Student: Which surface of the target, a cupin domain-containing protein from Actinomycetes, does this nanobody cover? Here are the two starting sequences.
Target: MYTVAQTGEDGPAAAVMHYLPGAKAPSHLHPGFELIYALSGELETDDGVYAAGSLLVMPPNSVHAPRSPKGCVGLVVWERPVQVV
Starting nanobody: QVQLVESGGGSVQAGGSLRLSCAASGSTFGIFTMGWFRQAPGKEREGVAALIIPFRSTYYANSVKGRFTVSLDNAKNTVYLQMNSLKPEDTALYYCAASLLPGTGSLKESYYQYWGQGTQVTVSA

Predicted structure:
Amino acid sequence: MYTVAQTGEDGPAAAVMHYLPGAKAPSHLHPGFELIYALSGELETDDGVYAAGSLLVMPPNSVHAPRSPKGCVGLVVWERPVQVV
Amino acid sequence: QVQLVESGGGSVQAGGSLRLSCAASGSTFGIFTMGWFRQAPGKEREGVAALIIPFRSTYYANSVKGRFTVSLDNAKNTVYLQMNSLKPEDTALYYCAASLLPGTGSLKESYYQYWGQGTQVTVSA
């Protein structure tokens, strides 16, 4: 368990994400921006498959449920905590 | 795989204190929320406390606010639940849980992907 950076309870915060093969995150709402920079492997969303070198930017009020059938590592920055929907 | 092992349960008289521990092992780099749940005999399991790791924010059920405190020892990959001013109604099997998400709604069971086996807490009058 770890975080890369923290500024307070409401954000922003950053961490390295490691999704094992087959990982699925529950559907969630982004009250602020979320940035995901893929470092290895692939991240899948309804919008596509994002391999190493991809930057995903999730705008405020967006919803997604990312998954990673092959596993991935990424850098994630959250402006605000997410909300399960 | 992520493994969660609870410890620190036991019997105590009302007004007493216990500290539960949850040691996490395995691939923990994607774990962003740790939660505590409890199930009393004949009741549904309920969320008790949660710690949102990247934001250092905590959430508590109304029934335990001011008495229970969740905390993290990141060096040991261990989360704690300090339970003070215990009441007989706190008697339950206590479970540790872990989630891939750092967010609100963290007292709901559906938020969590990994679960421990539970540790018993018994509070006598």
């Amino acid at each position: 368990m770890y975080t890369v950076a923290q500024t307070g309870e409401d954000g922003p915060a950053a961490a390295v994400m490691h999704y094992l093969p087959g990982a699925k995150a529950p559907s969630h709402l982004h009250p602020g921006f979320e940035l995901i920079y893929a470092l290895s492997g692939e991240l899948e969303t309804d919008d596509g498959v994002y391999a190493a070198g991809s930057l995903l930017v999730m705008p405020p009020n967006s919803v997604h449920a990312p998954r990673s059938p092959k596993g991935c590592v990424g850098l994630v920055v959250w402006e605000r905590p997410v909300q399960v929907v | 795989q992520v493994q969660l092992v609870e410890s620190g349960g036991g019997s105590v008289q009302a007004g007493g204190s216990l500290r539960l521990s949850c040691a996490a092992s395995g691939s923990t780099f994607g774990i962003f929320t740790m939660g505590w749940f409890r199930q009393a005999p004949g009741k549904e399991r309920e969320g008790v406390a949660a710690l949102i790791i990247p934001f250092r924010s905590t959430y508590y059920a109304n029934s335990v606010k001011g008495r229970f405190t969740v905390s993290l020892d990141n060096a040991k990959n261990t989360v704690y639940l300090q339970m003070n001013s215990l009441k007989p109604e706190d008697t339950a099997l206590y479970y540790c849980a872990a989630s891939l998400l750092p967010g609100t709604g963290s007292l709901k069971e559906s938020y969590y992907q990994y679960w421990g086996q539970g540790t018993q807490v018994t509070v006598s009058a």

Tutor: It covers a largely greasy face. Strand residues A13 to Y19 and W78 form the middle, with L20, A25 and P26 along one side and the loop residues E9 and D10 along another. The C-terminal stretch, R80 to V85, crosses the same face. In the starting pose, the binder's F32 (CDR1) sits on the target's A15, M17 and W78, F55 (CDR2) reaches W78 and the E9-D10 loop, and L101 (CDR3) rests on P26, H28 and V82. Binder residues F55, P102 and T104 also pair backbone to backbone with the target. Poses and effects here are computed, not measured: they are what a structure prediction model expects, and real binding may differ.

Student: Take G103->S, in CDR3. The glycine only grazes the target's P81 and V82. Does the G103->S variant still hold onto the target as well as before?

Tutor: Yes, and even better, by prediction. S103 now packs against V82, and nearby T104 picks up P81. The likely reason is simple: serine has a side chain to offer where glycine has none. S103 joins the baseline.

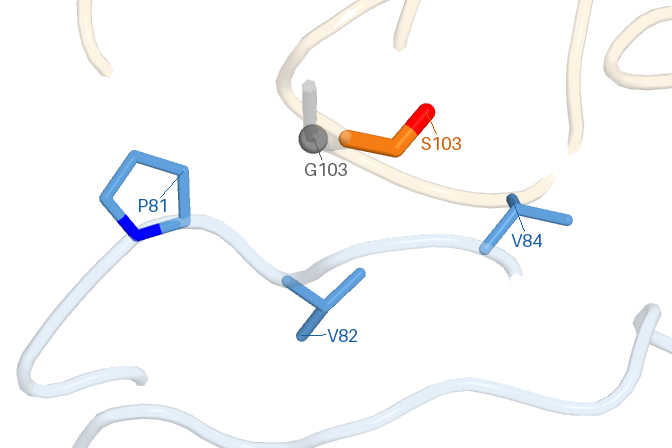
G103->S in close-up, with the old side chain in gray, the new one in orange and the target's P81, V82 and V84 in blue. The close-ups each come from a single predicted structure, whose polar contacts are dashed; the discussion ignores those that don't recur across predictions.

Student: Next to it, L101 sits among the target's A25, P26, H28 and V82, while P102 packs on W78 and pairs with V82 through its backbone. Is binding better after L101->I plus P102->V, or not?

Tutor: Not. It's predicted to be far worse, and the model offers no pose it trusts, so there are no new contacts to read. Both replacements are still greasy, so a loss of side-chain shape is a plausible cause, but the pair can't be separated. The baseline stays.

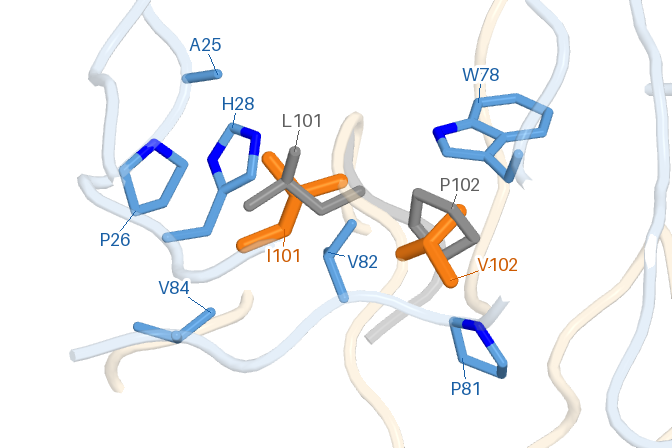
L101->I and P102->V laid onto the earlier pose, near the target's A25, P26, H28, W78 and V82.

Student: In CDR1, G30 has only a faint contact with the target's H18. Is the G30->S variant a stronger binder?

Tutor: Yes, stronger, the model predicts. The S30 side chain hydrogen-bonds to the backbone of V16 and H18 and packs on M17 and H18, and its backbone pairs with H18. F29 moves from Y2 to L20, and T28 loses a hydrogen bond to M1. A small polar side chain probably suits this exposed strand backbone. S30 is carried forward.

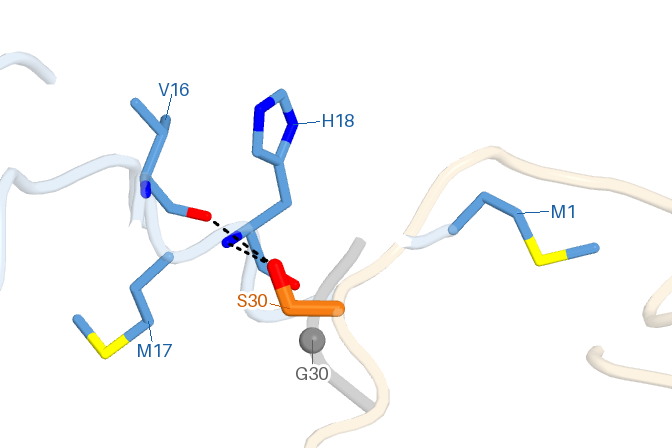
G30->S in close-up, with the target's M1, V16, M17 and H18.

Student: Now S57->G in CDR2 together with L101->N in CDR3. The S57 side chain hydrogen-bonds to the backbone of the target's E9, and L101 fills its spot by A25, P26, H28 and V82. Does the S57->G, L101->N variant still hold on as well?

Tutor: No, it is predicted to hold on far less well, again without a reliable pose. Asparagine is polar, a poor match for greasy neighbors, and glycine gives up the serine's hydrogen bond. Either could contribute. The baseline is unchanged.

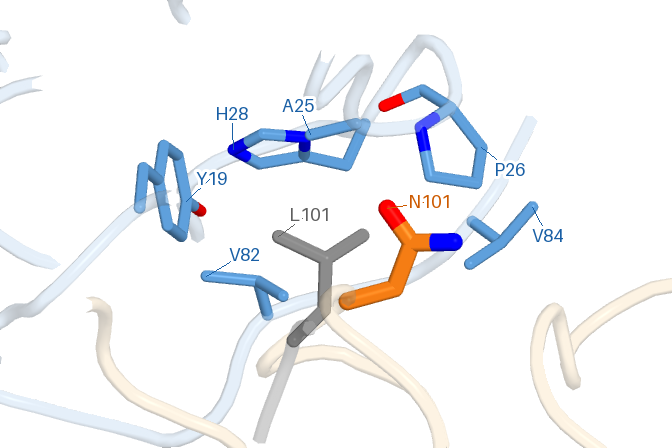
L101->N laid onto the earlier pose, with the target's Y19, A25, P26, H28, V82 and V84.

Student: F32 in CDR1 lies on the target's A15, M17 and W78. Is binding better after F32->N, or not?

Tutor: Not. It's far worse in the prediction, and the binder can't be placed with confidence. This edit stands alone, so the loss belongs to it: a small polar group likely can't replace a large aromatic one on such a greasy patch. F32 stays.

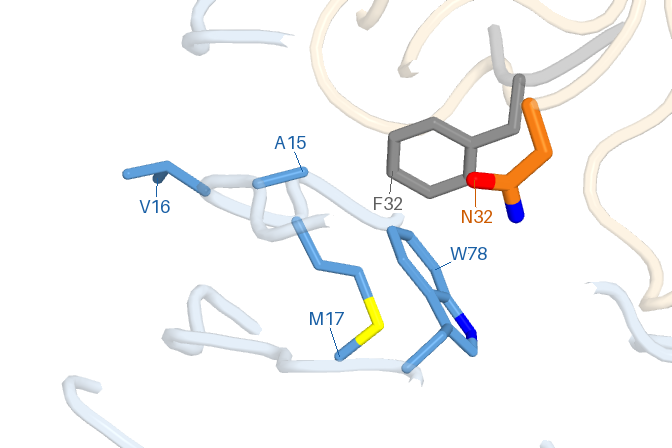
F32->N laid onto the earlier pose, with the target's A15, V16, M17 and W78.

Student: I53, in CDR2, packs on the target's Y2. Is the I53->N variant a stronger binder?

Tutor: No, it's expected to be a weaker one. N53 finds no lasting contact with the target, probably because a polar side chain gains little beside Y2's ring. I53 is kept.

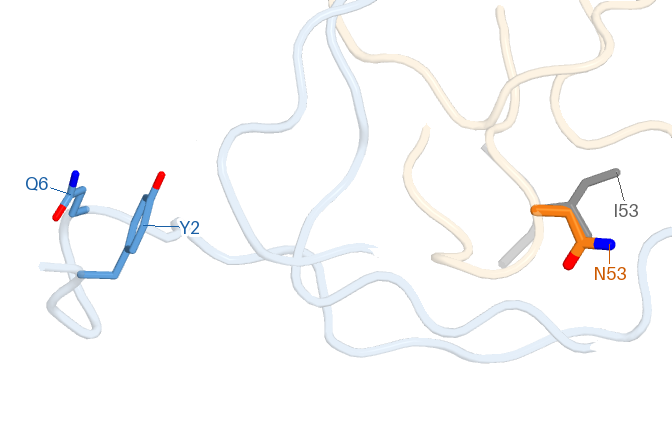
I53->N in close-up, with the target's Y2 and Q6.

Student: Consider P54->A in CDR2 with S103->P in CDR3. P54 packs on the target's W78, and S103 on V82. Does the P54->A, S103->P variant hold on as well as before?

Tutor: No, far less well, according to the model, which finds no dependable pose. Alanine offers W78 less surface, and proline is a rigid replacement for serine, but nothing here shows which edit matters more. Neither is adopted.

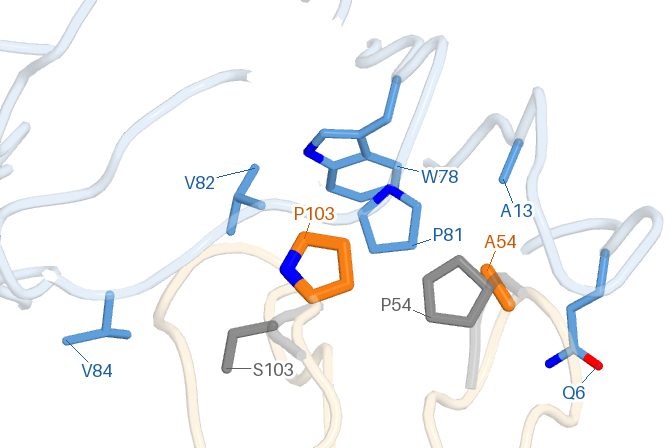
P54->A and S103->P laid onto the earlier pose, with the target's Q6, A13, W78, P81, V82 and V84.

Student: What about T28->V in CDR1 with F55->N in CDR2? T28 only brushes M1, H18 and L20, while F55 spans the target from E9 to A13 and on to W78, R80 and P81. Is binding better, or not?

Tutor: Not; the prediction is far worse. The whole pose shifts. V28 lands on A23, N55 merely grazes V4 and Q6, and S30 loses its contacts with V16 and M17. Giving up F55's broad aromatic contact is the likelier cause, though T28->V may share the blame. The baseline stands.

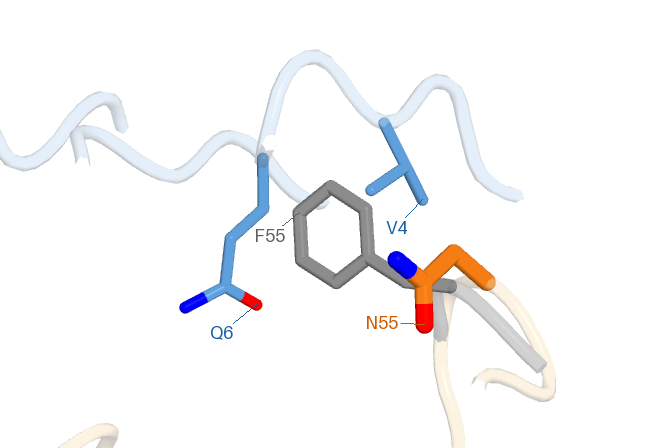
F55->N, with the old binder laid onto the new pose, near the target's V4 and Q6.

Student: Back to L101, among A25, P26, H28 and V82. Is the L101->W variant a stronger binder?

Tutor: No, a far weaker one by prediction, with no trustworthy pose. Tryptophan is greasy too, so polarity isn't the problem; its bulk may be. L101 remains.

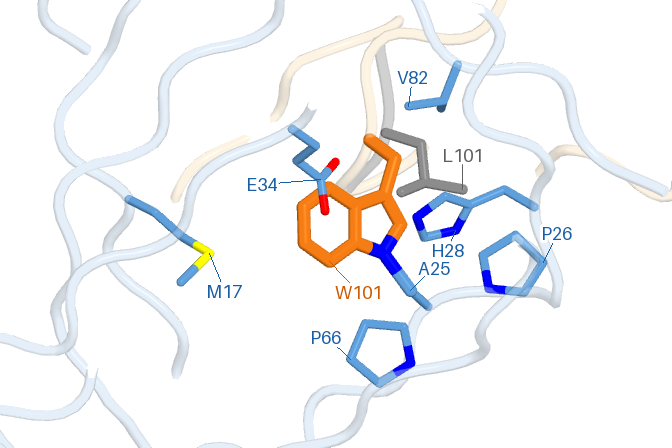
L101->W in close-up, with the target's M17, A25, P26, H28, E34, P66 and V82.

Student: Now S30->I and S57->R together. S30 hydrogen-bonds to V16 and H18 and packs on M17, and S57 hydrogen-bonds to the backbone of E9. Does the S30->I, S57->R variant still hold on as well?

Tutor: No, it's predicted to hold on less well. R57 packs on E9 and forms a salt bridge with D10, but I30 keeps only packing on H18. Isoleucine's side chain can't hydrogen-bond, so the loss more likely comes from position 30, although the edits weren't separated. Both are dropped.

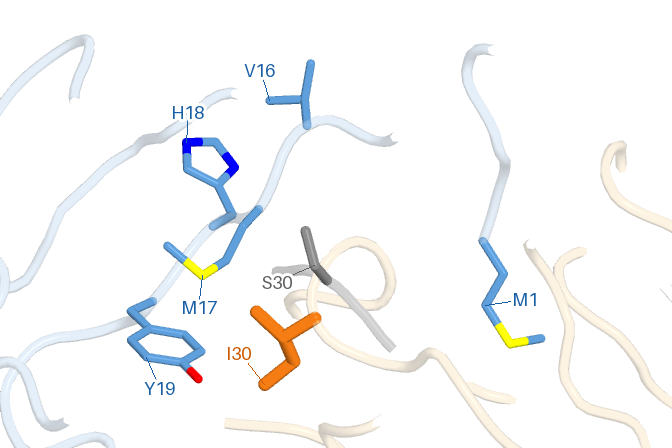
S30->I in close-up, with the target's M1, V16, M17, H18 and Y19.

Student: F29 in CDR1 packs on the target's L20, and S103 on V82. Is binding better after F29->S plus S103->G, or not?

Tutor: Not. It's far worse in the model's view, with no pose to rely on. S103->G undoes an edit that helped, and F29->S swaps a large aromatic for a small polar group beside L20. Their shares can't be told apart. The baseline holds.

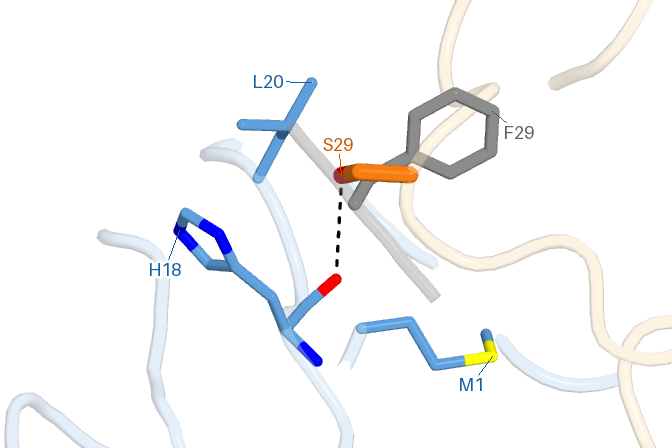
F29->S in close-up, with the target's M1, H18 and L20.

Student: R56, in CDR2, packs on the target's Q6. Is the R56->Y variant a stronger binder?

Tutor: No, it's predicted to bind about as well. Y56 has no steady contact with the target, so R56's touch on Q6 seems to be worth little. R56 stays.

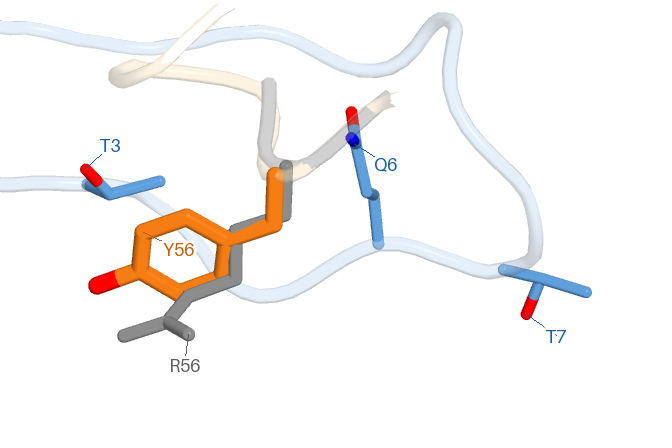
R56->Y in close-up, with the target's T3, Q6 and T7.

Student: L100, in CDR3, packs on the target's Y19 and hydrogen-bonds to it through its backbone. Does the L100->I variant hold on as well as before?

Tutor: Yes, just as well, by prediction. I100 keeps both contacts and adds A25, while neighboring L101 loses V82. Two greasy side chains of similar size seem interchangeable here. The baseline keeps L100.

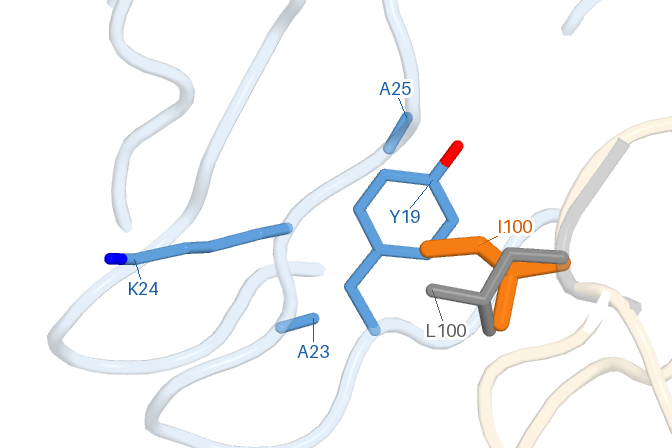
L100->I in close-up, with the target's Y19, A23, K24 and A25.

Student: Next, I31->A in CDR1 with Y111->L in CDR3. I31 barely meets Y2, and Y111 packs on V84. Is binding better, or not?

Tutor: Better, yes, in the prediction. A31 touches nothing steadily, and L111 still packs on V84. The S103 side chain gains hydrogen bonds to the backbone of V82 and V84, while L100 loses its hydrogen bond to Y19. Those new bonds may explain the gain, but which edit brings them is unclear. Both are carried forward.

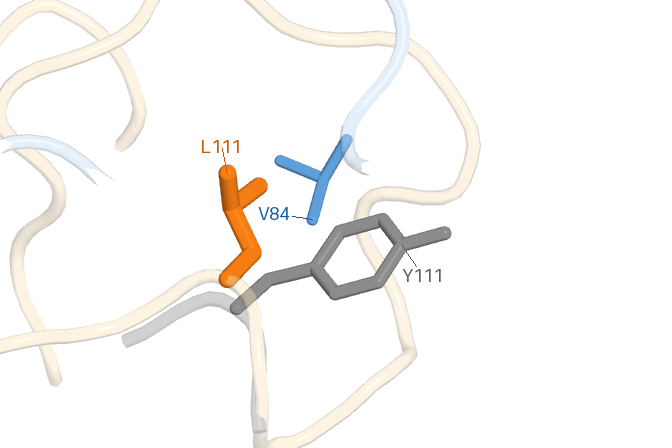
Y111->L in close-up, with the target's V84.

Student: With that baseline, L100 packs on Y19 and A23, and Q113 on P26. Is the L100->I, Q113->I variant a stronger binder?

Tutor: No, it's expected to bind about as well. I100 touches Y19 and A25, I113 still packs on P26, and T28 loses a backbone hydrogen bond to H18. Like replaces like at 100, and P26 is covered either way. Neither edit is kept.

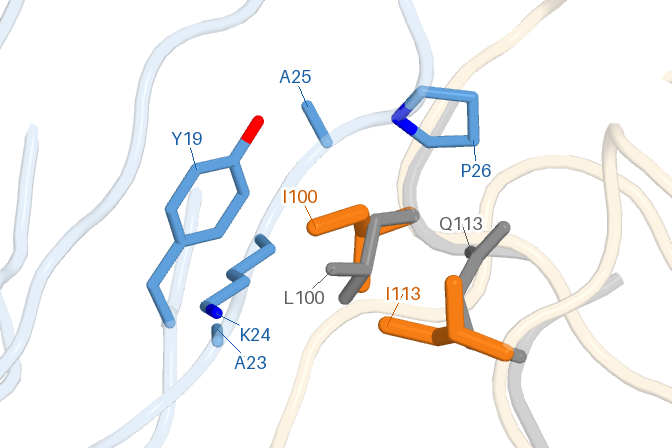
L100->I and Q113->I in close-up, with the target's Y19, A23, K24, A25 and P26.

Student: And L101->F, at the spot by A25, P26, H28 and V82? Does that variant hold on as well?

Tutor: No, far less well, the model predicts. F101 still packs on A25, P26 and V82 but loses H28, and T28's hydrogen bond to H18 goes too. Those losses look small for so large a drop, so the contacts explain it only in part. L101 stays.

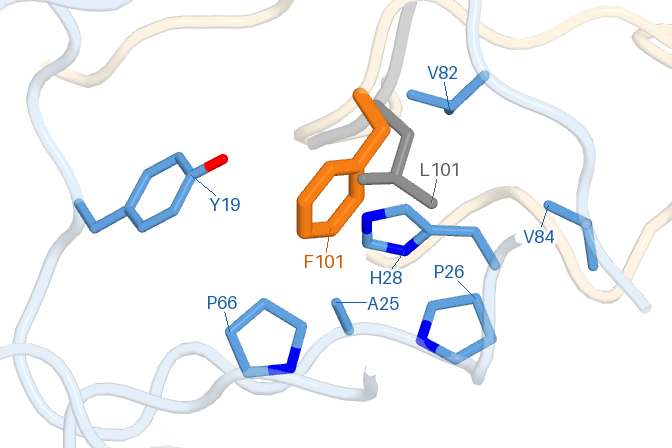
L101->F in close-up, with the target's Y19, A25, P26, H28, P66, V82 and V84.

Student: R56 now barely reaches Q6. Is binding better after R56->I, or not?

Tutor: Not better; unchanged, as far as the model can tell. I56 packs on Q6, but T28 again loses its bond to H18. As with tyrosine, the side chain at 56 seems to matter little. R56 remains.

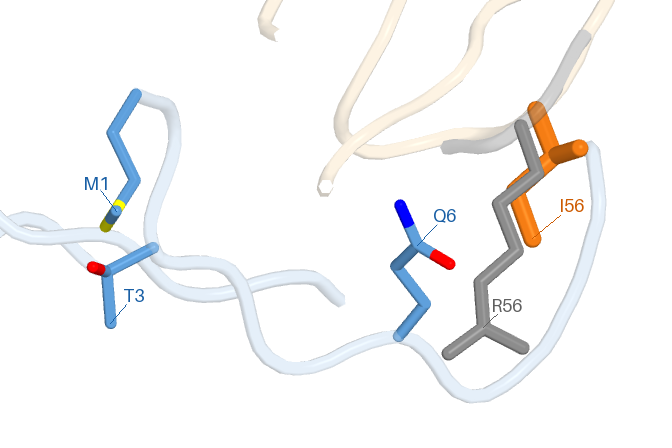
R56->I in close-up, with the target's M1, T3 and Q6.

Student: Now T28->S with S103->L. T28 hydrogen-bonds to H18 through its backbone, and the S103 side chain bonds to the backbone of V82 and V84. Is the T28->S, S103->L variant a stronger binder?

Tutor: No, it's a weaker one by prediction. S28 keeps its bond, but L103 only skims P81, V82 and V84, and T104's side chain loses its bond to V82. Leucine's side chain can't hydrogen-bond, so position 103 is the likelier source. The baseline is unchanged.

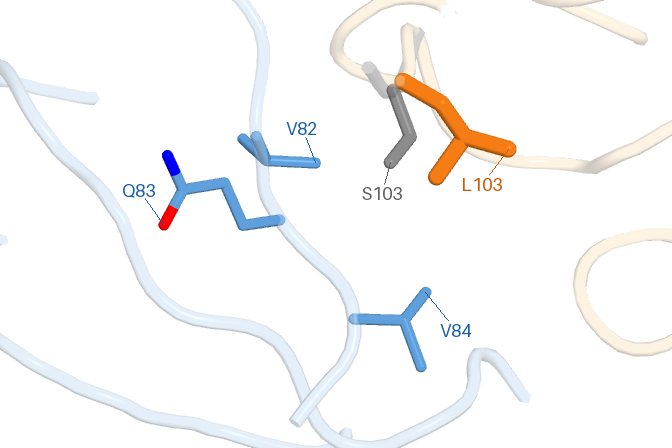
S103->L in close-up, with the target's V82, Q83 and V84.

Student: Then S57->R with G105->R. S57 bonds to the backbone of E9, and G105, in CDR3, has no steady contact. Does the S57->R, G105->R variant hold on as well?

Tutor: Yes, and even better, the model predicts. R57 packs on E9 and forms a salt bridge with D10. R105 packs on Q83, and its side chain hydrogen-bonds to the backbone of V84. Positive charge plausibly suits the acidic loop, though the two edits aren't separated. Both enter the baseline.

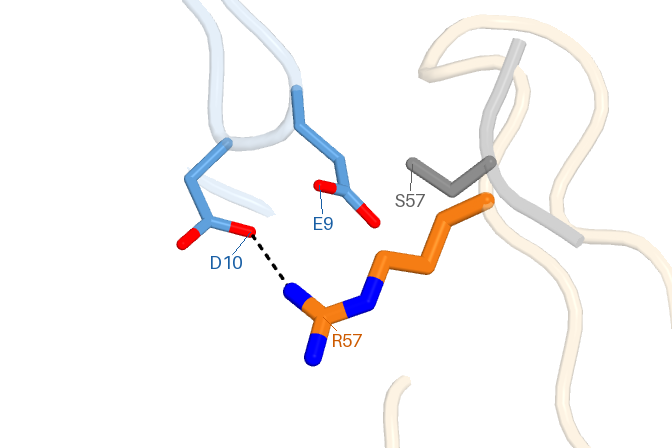
S57->R in close-up, with the target's E9 and D10.

Student: So which design comes out on top?

Tutor: That one, carrying G30->S, I31->A, S57->R, G103->S, G105->R and Y111->L. It is predicted to bind far better than the start.
Final nanobody: QVQLVESGGGSVQAGGSLRLSCAASGSTFSAFTMGWFRQAPGKEREGVAALIIPFRRTYYANSVKGRFTVSLDNAKNTVYLQMNSLKPEDTALYYCAASLLPSTRSLKESLYQYWGQGTQVTVSA

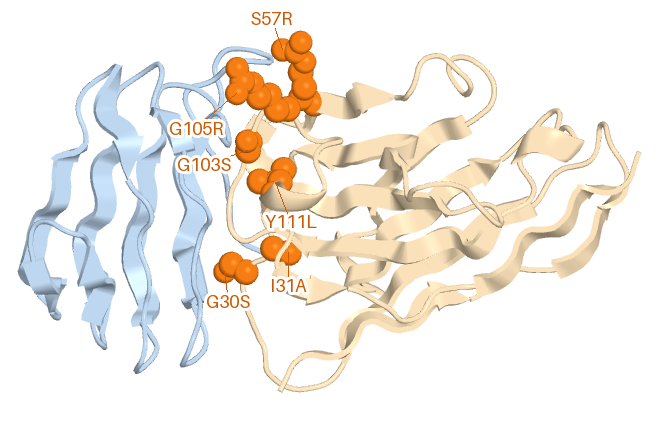
The whole final complex, with the target in pale blue, the binder in pale orange and the side chains that differ from the start as orange spheres.

Student: What does this target want from a binder?

Tutor: The predictions favor a greasy core with polar contacts around it. Keep an aromatic at 32 for A15, M17 and W78. F55, P54 and P102 also serve the W78 area, though each was only changed alongside another residue. Keep leucine at 101: phenylalanine and tryptophan each fail alone, and isoleucine and asparagine fail in pairs, so being greasy isn't enough. Keep I53 over asparagine.

Where the target's backbone is exposed, small polar side chains do well: serine at 30 for V16 and H18, and serine at 103 for V82 and V84. Each beats glycine alone, and the isoleucine and leucine versions fall short, though in pairs. Arginine at 57 suits E9 and D10, and arginine at 105 reaches Q83 and V84, but their gain is shared. At 111, leucine can cover V84 as tyrosine did.

Positions 56 and 100 tolerate the swaps tried, so they offer little to gain. Above all, avoid polar replacements in the greasy core, and don't assume that a bigger side chain fills the spot at 101 better.